Interviewer: The target is the Drosophila melanogaster DNA replication inhibitor plutonium: MGEINALSCVGQDDVVSLRIVCTMARDGKQHNLEDVDMYGNTALLKACYLGRFECARTLLEFGANIFAMNYFGQNALTLATYAGHLTLVKELLRRRSYKDFNLSSMIPALCVATLQKHSALVAYFTQLDSRGVQETQTVHGLGVAELRGMIKAAGRLDKRNVRSPPTFISNRLR

The starting nanobody, numbered sequentially, is: EVQLLESGGGEVQPGGSLRLSCAASGFAFSIYVMSWYRQAPGKQREWVSTIFPRGKTLYAESVKGRFTISRDNAKNTLYLQMSSLRAEDTAVYYCAKLLSIFDMDIRNPDNYYWGQGTLVTVKP

Folding the sequences together gives this model.
Amino acid sequence: MGEINALSCVGQDDVVSLRIVCTMARDGKQHNLEDVDMYGNTALLKACYLGRFECARTLLEFGANIFAMNYFGQNALTLATYAGHLTLVKELLRRRSYKDFNLSSMIPALCVATLQKHSALVAYFTQLDSRGVQETQTVHGLGVAELRGMIKAAGRLDKRNVRSPPTFISNRLR
Amino acid sequence: EVQLLESGGGEVQPGGSLRLSCAASGFAFSIYVMSWYRQAPGKQREWVSTIFPRGKTLYAESVKGRFTISRDNAKNTLYLQMSSLRAEDTAVYYCAKLLSIFDMDIRNPDNYYWGQGTLVTVKP
Repeated sequence: MGEINALSCVGQDDVVSLRIVCTMARDGKQHNLEDVDMYGNTALLKACYLGRFECARTLLEFGANIFAMNYFGQNALTLATYAGHLTLVKELLRRRSYKDFNLSSMIPALCVATLQKHSALVAYFTQLDSRGVQETQTVHGLGVAELRGMIKAAGRLDKRNVRSPPTFISNRLR
Repeated sequence: EVQLLESGGGEVQPGGSLRLSCAASGFAFSIYVMSWYRQAPGKQREWVSTIFPRGKTLYAESVKGRFTISRDNAKNTLYLQMSSLRAEDTAVYYCAKLLSIFDMDIRNPDNYYWGQGTLVTVKP
């Protein structure tokens, strides 16, 4: 049986083992839910990126830092939005406001949803903040169209499947 | 248009120091992951160091403790302070901008926009 921690449980979508890990961390016996991978992702952030809804909910139940931010400046809302996980986005926003998440991220979640063409998420965020759709400078003085143009000019859009999340490699247990 | 202009390369004796600079323009420098890569003659490009938008730094094992990556977001400039230089550090050093501000693999050279390079030569 290999070594188990919160990050590995999330990588395997192993909610049962994750609950055991979370219990041990809560009790102060072993494990730390805020341990990070080489990209600065906590188990919660990894779960949001991978769409591991039950893992994310379990981590939040046991007090994982909902405002954790990786080395890229992405938080749980940004990552769940990038991956297109509407149900997980709703779960995060039941617990903390859209504005609170945007204070802790480099790019607002609406911009992420727009750039990734997640129309359901765009619609959902627009209902929460109708003024956000009207703002043209939403990320460090850059609008969504400018950000999209900069990505396309770099030539990576054609080589990457922007409709599919990149492979997450933070769990290097292999 | 994205531009990355490296400078500060040159010839140095073993044990010496150099500071490389990379002037960046045409993009929101402060929100992008920036890296240094190097390429010795006849070899593939090798990852050297990365600095994240929030200031976290990572180093290849071969340069850890000798090289320091830094950035000045007000000046849109990336730096590499190299010390205790060795002959095996001889290479063209490239400033590199990660193409996406999202979760790209930072050690994959195909995920970067490249500068022209600056040559560092460490004499035998």

Designer: Every structure and outcome here is computed, not measured.

Interviewer: Binder I106, in CDR3, rests against target Y39 and F72. Does I106->L weaken or strengthen the predicted association?

Designer: Neither, so the starting design remains the incumbent. Leucine keeps Y39 but loses F72. New CDR1 contacts in a shifted pose may compensate.

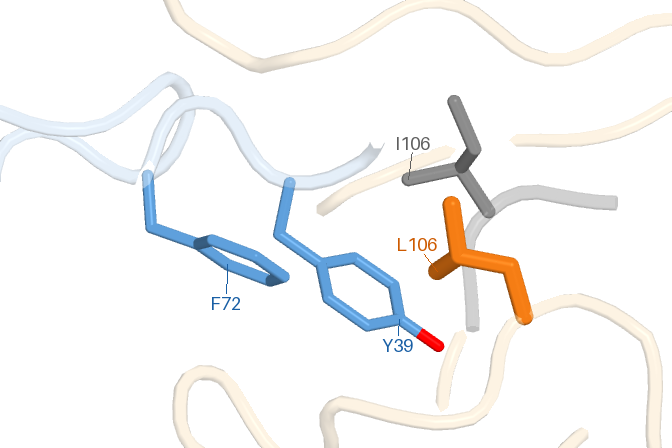
I106->L beside target Y39 and F72, with the old side chain gray, the new one orange and target residues blue. Each close-up shows one of several predicted models, with close polar atoms joined by dashes; only those that persist from model to model count as bonds in the text.

Interviewer: Binder F52, in CDR2, lies against target Y71 and F72. How does F52->Y change affinity?

Designer: It lowers predicted affinity, so phenylalanine stays. Tyrosine touches both rings too, but the pose moves and binder I101 leaves target I107. The added hydroxyl may fit this aromatic patch poorly.

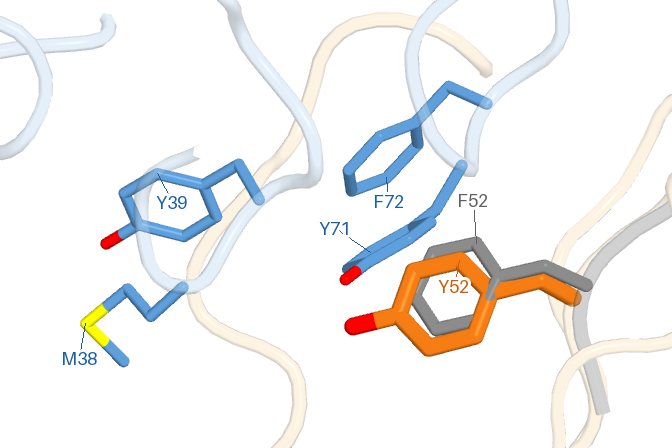
F52->Y with target M38, Y39, Y71 and F72.

Interviewer: Binder R54 touches target M69 and G73, L99 has no stable partner, and I106 meets target Y39 and F72. Which way does binding move with R54->V/L99->R/I106->T?

Designer: Upward in the prediction, making this the incumbent. V54 touches target M69 and Y71, forming a backbone hydrogen bond with the latter. R99 grazes the target, and T106 retains F72. Valine may let CDR2 settle closer, but no mutation can take individual credit.

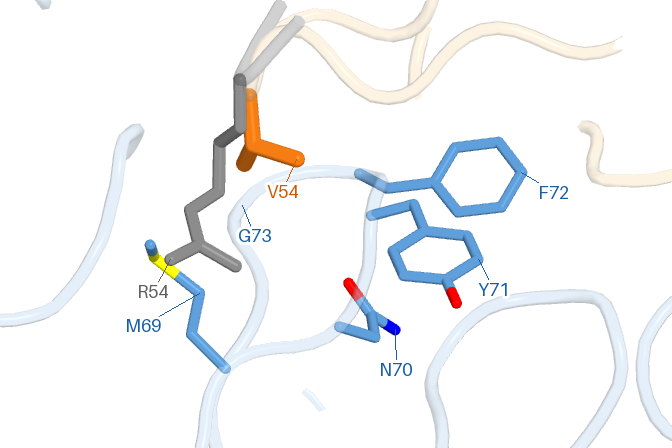
R54->V along target residues M69 to G73.

Interviewer: Binder T106 now sits on target F72. Is the reversal T106->I predicted to strengthen or weaken binding?

Designer: Neither, and threonine stays. Isoleucine also touches F72, while binder I31 gains contacts and V54 loses its backbone bond. Threonine therefore seems inessential to the preceding gain.

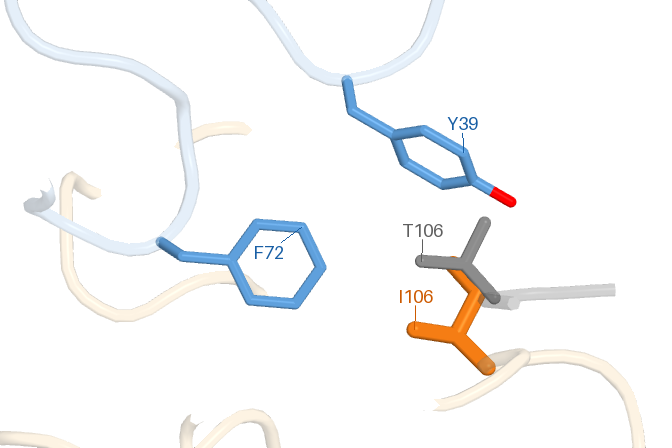
T106->I beside target Y39 and F72.

Interviewer: Binder D105, in CDR3, only brushes target Y39 and T167. Does D105->S weaken or strengthen the association?

Designer: Neither, as modelled, so the incumbent stands. Serine still skims Y39, suggesting that this peripheral charge matters little.

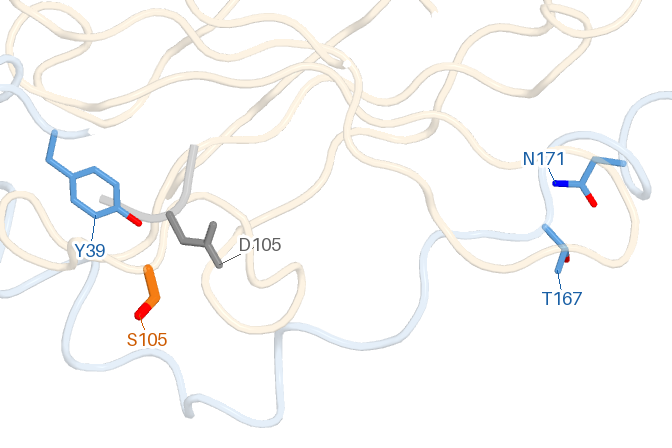
D105->S near target Y39, T167 and N171.

Interviewer: Binder I31, in CDR1, grazes target M106, while R107, in CDR3, makes no lasting contact. How does I31->L/R107->F change affinity?

Designer: Predicted affinity rises slightly, and both mutations are kept. L31 nestles against target M106, I107 and T138, and binder F107 reaches target M38. Extra hydrophobic packing at either site could be responsible.

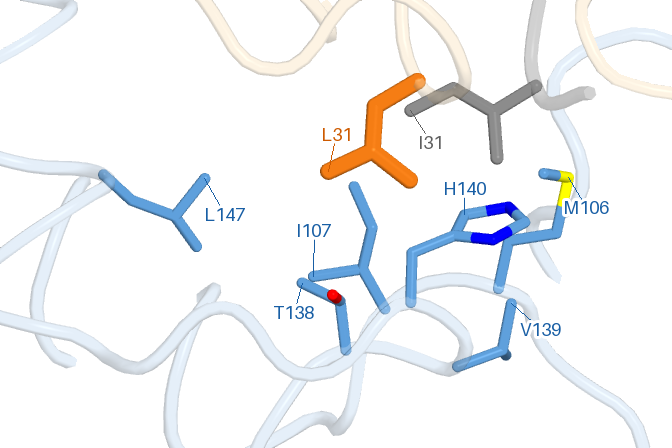
I31->L among target M106, I107, T138 and H140.

Interviewer: In CDR3, I101 contacts target I107, and D103 just reaches target F72. In which direction does I101->L/D103->N move binding?

Designer: Neither way in the prediction, so the incumbent remains. L101 adds target L157 and hydrogen-bonds through its backbone to Q74, while N103 meets target Y49 and V162. Contacts lost elsewhere may cancel these gains.

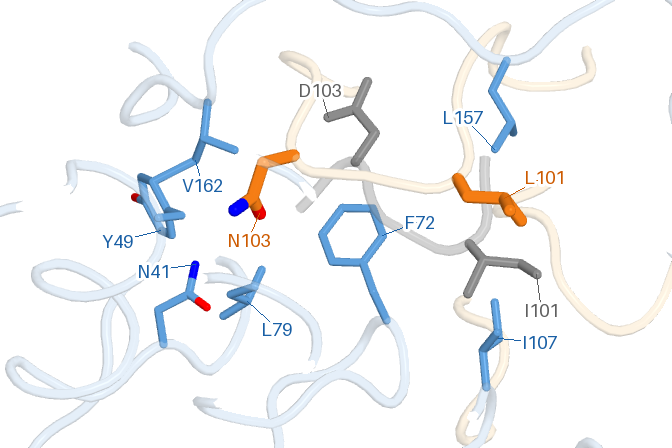
I101->L/D103->N with target Y49, F72, I107, L157 and V162.

Interviewer: Binder V54 packs and bonds with target Y71. Binder Y113 lies against target L157 and D158, hydrogen-bonding to both and to A154. Is V54->I/Y113->L predicted to strengthen or weaken binding?

Designer: Predicted binding stays about the same, and neither is kept. I54 touches target M69 and Y71 without the backbone bond, and L113 disengages. The shifted pose may compensate through CDR3 packing on target F168 and a salt bridge to target R172.

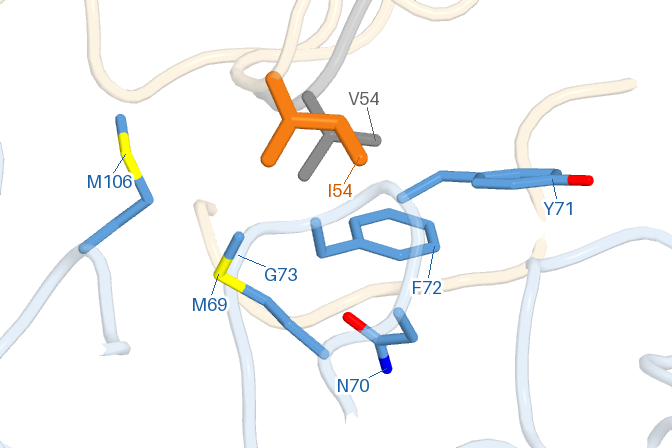
V54->I near target M69, Y71 and F72.

Interviewer: Binder I101 still rests on target I107. Does I101->L alone weaken or strengthen the association?

Designer: It slightly strengthens the modelled association and becomes the incumbent. Leucine keeps I107 and adds target I151, although binder Y113 loses its hydrogen bonds to target D158. Leucine's shape may suit this hydrophobic surface better, and D103->N may have masked that benefit earlier.

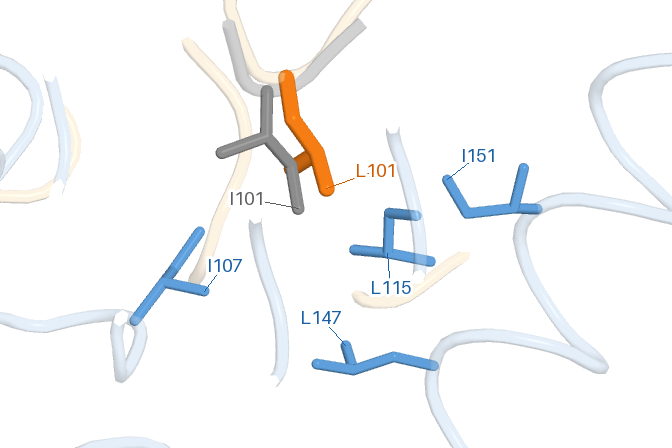
I101->L among target I107, L115, L147 and I151.

Interviewer: Neighbouring binder residue S100 has no consistent target contact. How does S100->Q change affinity?

Designer: It raises predicted affinity and is carried forward. Glutamine reaches target Y82, and CDR3 rearranges: L101 trades target I107 for L115, while F102 leaves target V112 and L115 for Y49 and F72. The longer side chain probably spans a gap that serine cannot, though the repacking may also contribute.

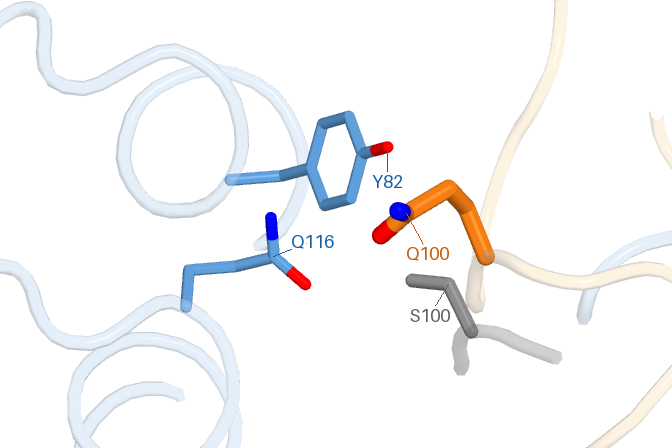
S100->Q beside target Y82 and Q116.

Interviewer: Binder S30, in CDR1, touches and hydrogen-bonds to target H140, and M104, in CDR3, leans on target Y49. Which way does binding go with S30->N/M104->D?

Designer: No clear change is predicted, so the incumbent holds. Both replacements preserve those interactions, which may explain the tolerance.

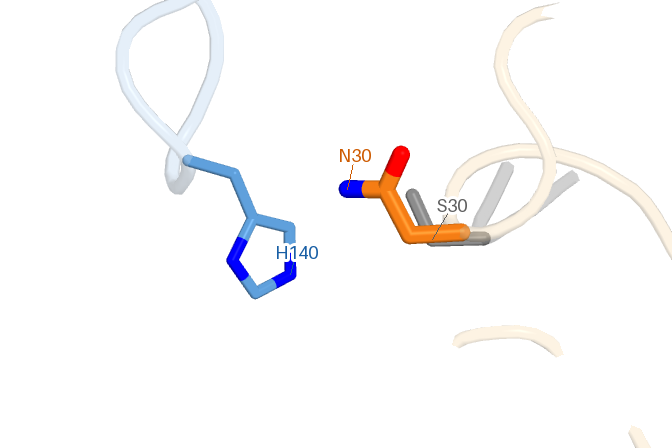
S30->N beside target H140.

Interviewer: Binder S30 has that bond to H140, while Y113 now only skims target D158. Is S30->L/Y113->R predicted to strengthen or weaken binding?

Designer: It is predicted to weaken it, and is dropped. L30 touches target H140 and L142 but loses the hydrogen bond. Binder R113 and K97 form salt bridges with D158, yet T106 loses a bond to target Y39 and its contact with F72. These losses may outweigh the charge pairing, though neither mutation can be singled out.

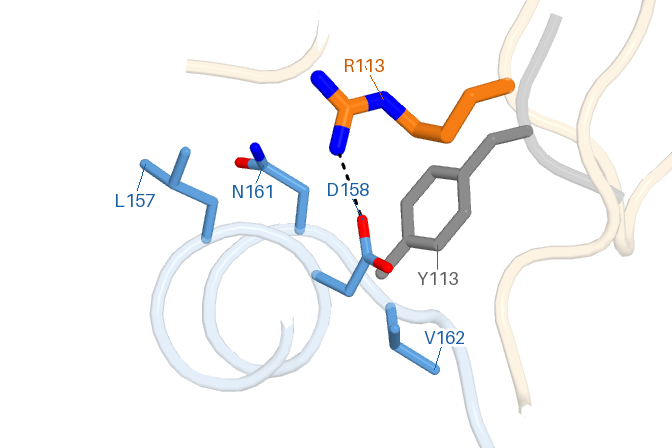
Y113->R near target L157, D158, N161 and V162.

Interviewer: Binder A28, in CDR1, lightly touches target L142, L147 and M150, and D103 brushes target F72. Does A28->I/D103->R weaken or strengthen the association?

Designer: It probably weakens the predicted association, so the incumbent stays. I28 meets target H140, while R103 still hardly reaches F72. Binder S30 loses its packing against H140, and L31 leaves target T138. Added bulk may displace CDR1, but the charge reversal could matter too.

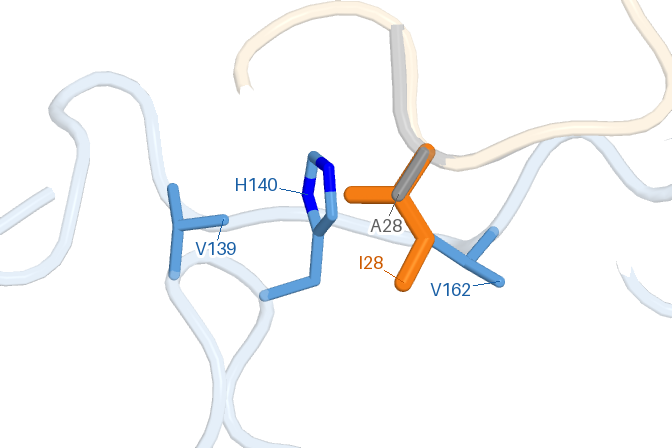
A28->I near target V139, H140 and V162, with the old binder laid onto the new pose.

Interviewer: Binder L101 sits against target L115. How does L101->H change affinity?

Designer: It lowers computed affinity, so leucine is retained. Histidine touches target V112 and L115 and hydrogen-bonds to Q116. However, the pose shifts, and the backbones of binder F102 and T106 lose their bonds to target Y82 and Y39. Accommodating a polar ring here may unsettle the rest of CDR3.

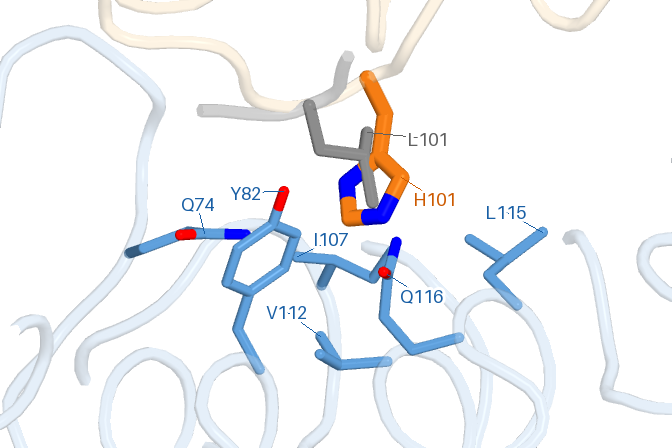
L101->H among target Y82, V112, L115 and Q116.

Interviewer: Which design comes out best overall?

Designer: The one carrying I31->L/R54->V/L99->R/S100->Q/I101->L/I106->T/R107->F. It is predicted to be far better than the start, with a confidently modelled interface: EVQLLESGGGEVQPGGSLRLSCAASGFAFSLYVMSWYRQAPGKQREWVSTIFPVGKTLYAESVKGRFTISRDNAKNTLYLQMSSLRAEDTAVYYCAKLRQLFDMDTFNPDNYYWGQGTLVTVKP

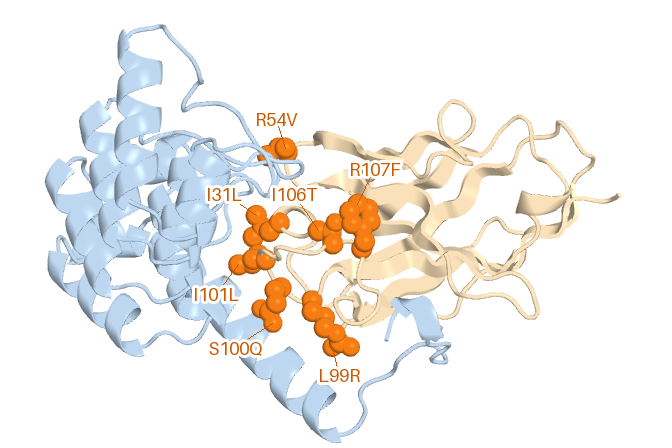
The final complex, with the target pale blue, the binder pale orange and side chains that differ from the start as orange spheres.

Interviewer: What does this target want from a binder?

Designer: The predictions favor hydrophobic and aromatic packing around target Y39, Y71 and F72, supplied by binder V33, F52, P53 and V54. In CDR3, they favor an aromatic F102 against target Y49, F72, L79 and Y82, glutamine's reach at 100, and leucine at 101. Hydrophobic L31 and F107 are slightly favored as a pair, and a small hydrogen-bonding residue at binder position 30 appears to suit target H140. Binder positions 104 to 106 tolerate the replacements tried.

The predictions argue against tyrosine at 52, histidine at 101, the S30->L/Y113->R pair and probably A28->I/D103->R. A new salt bridge or hydrogen bond is no assurance of better predicted binding when existing contacts are lost along the way.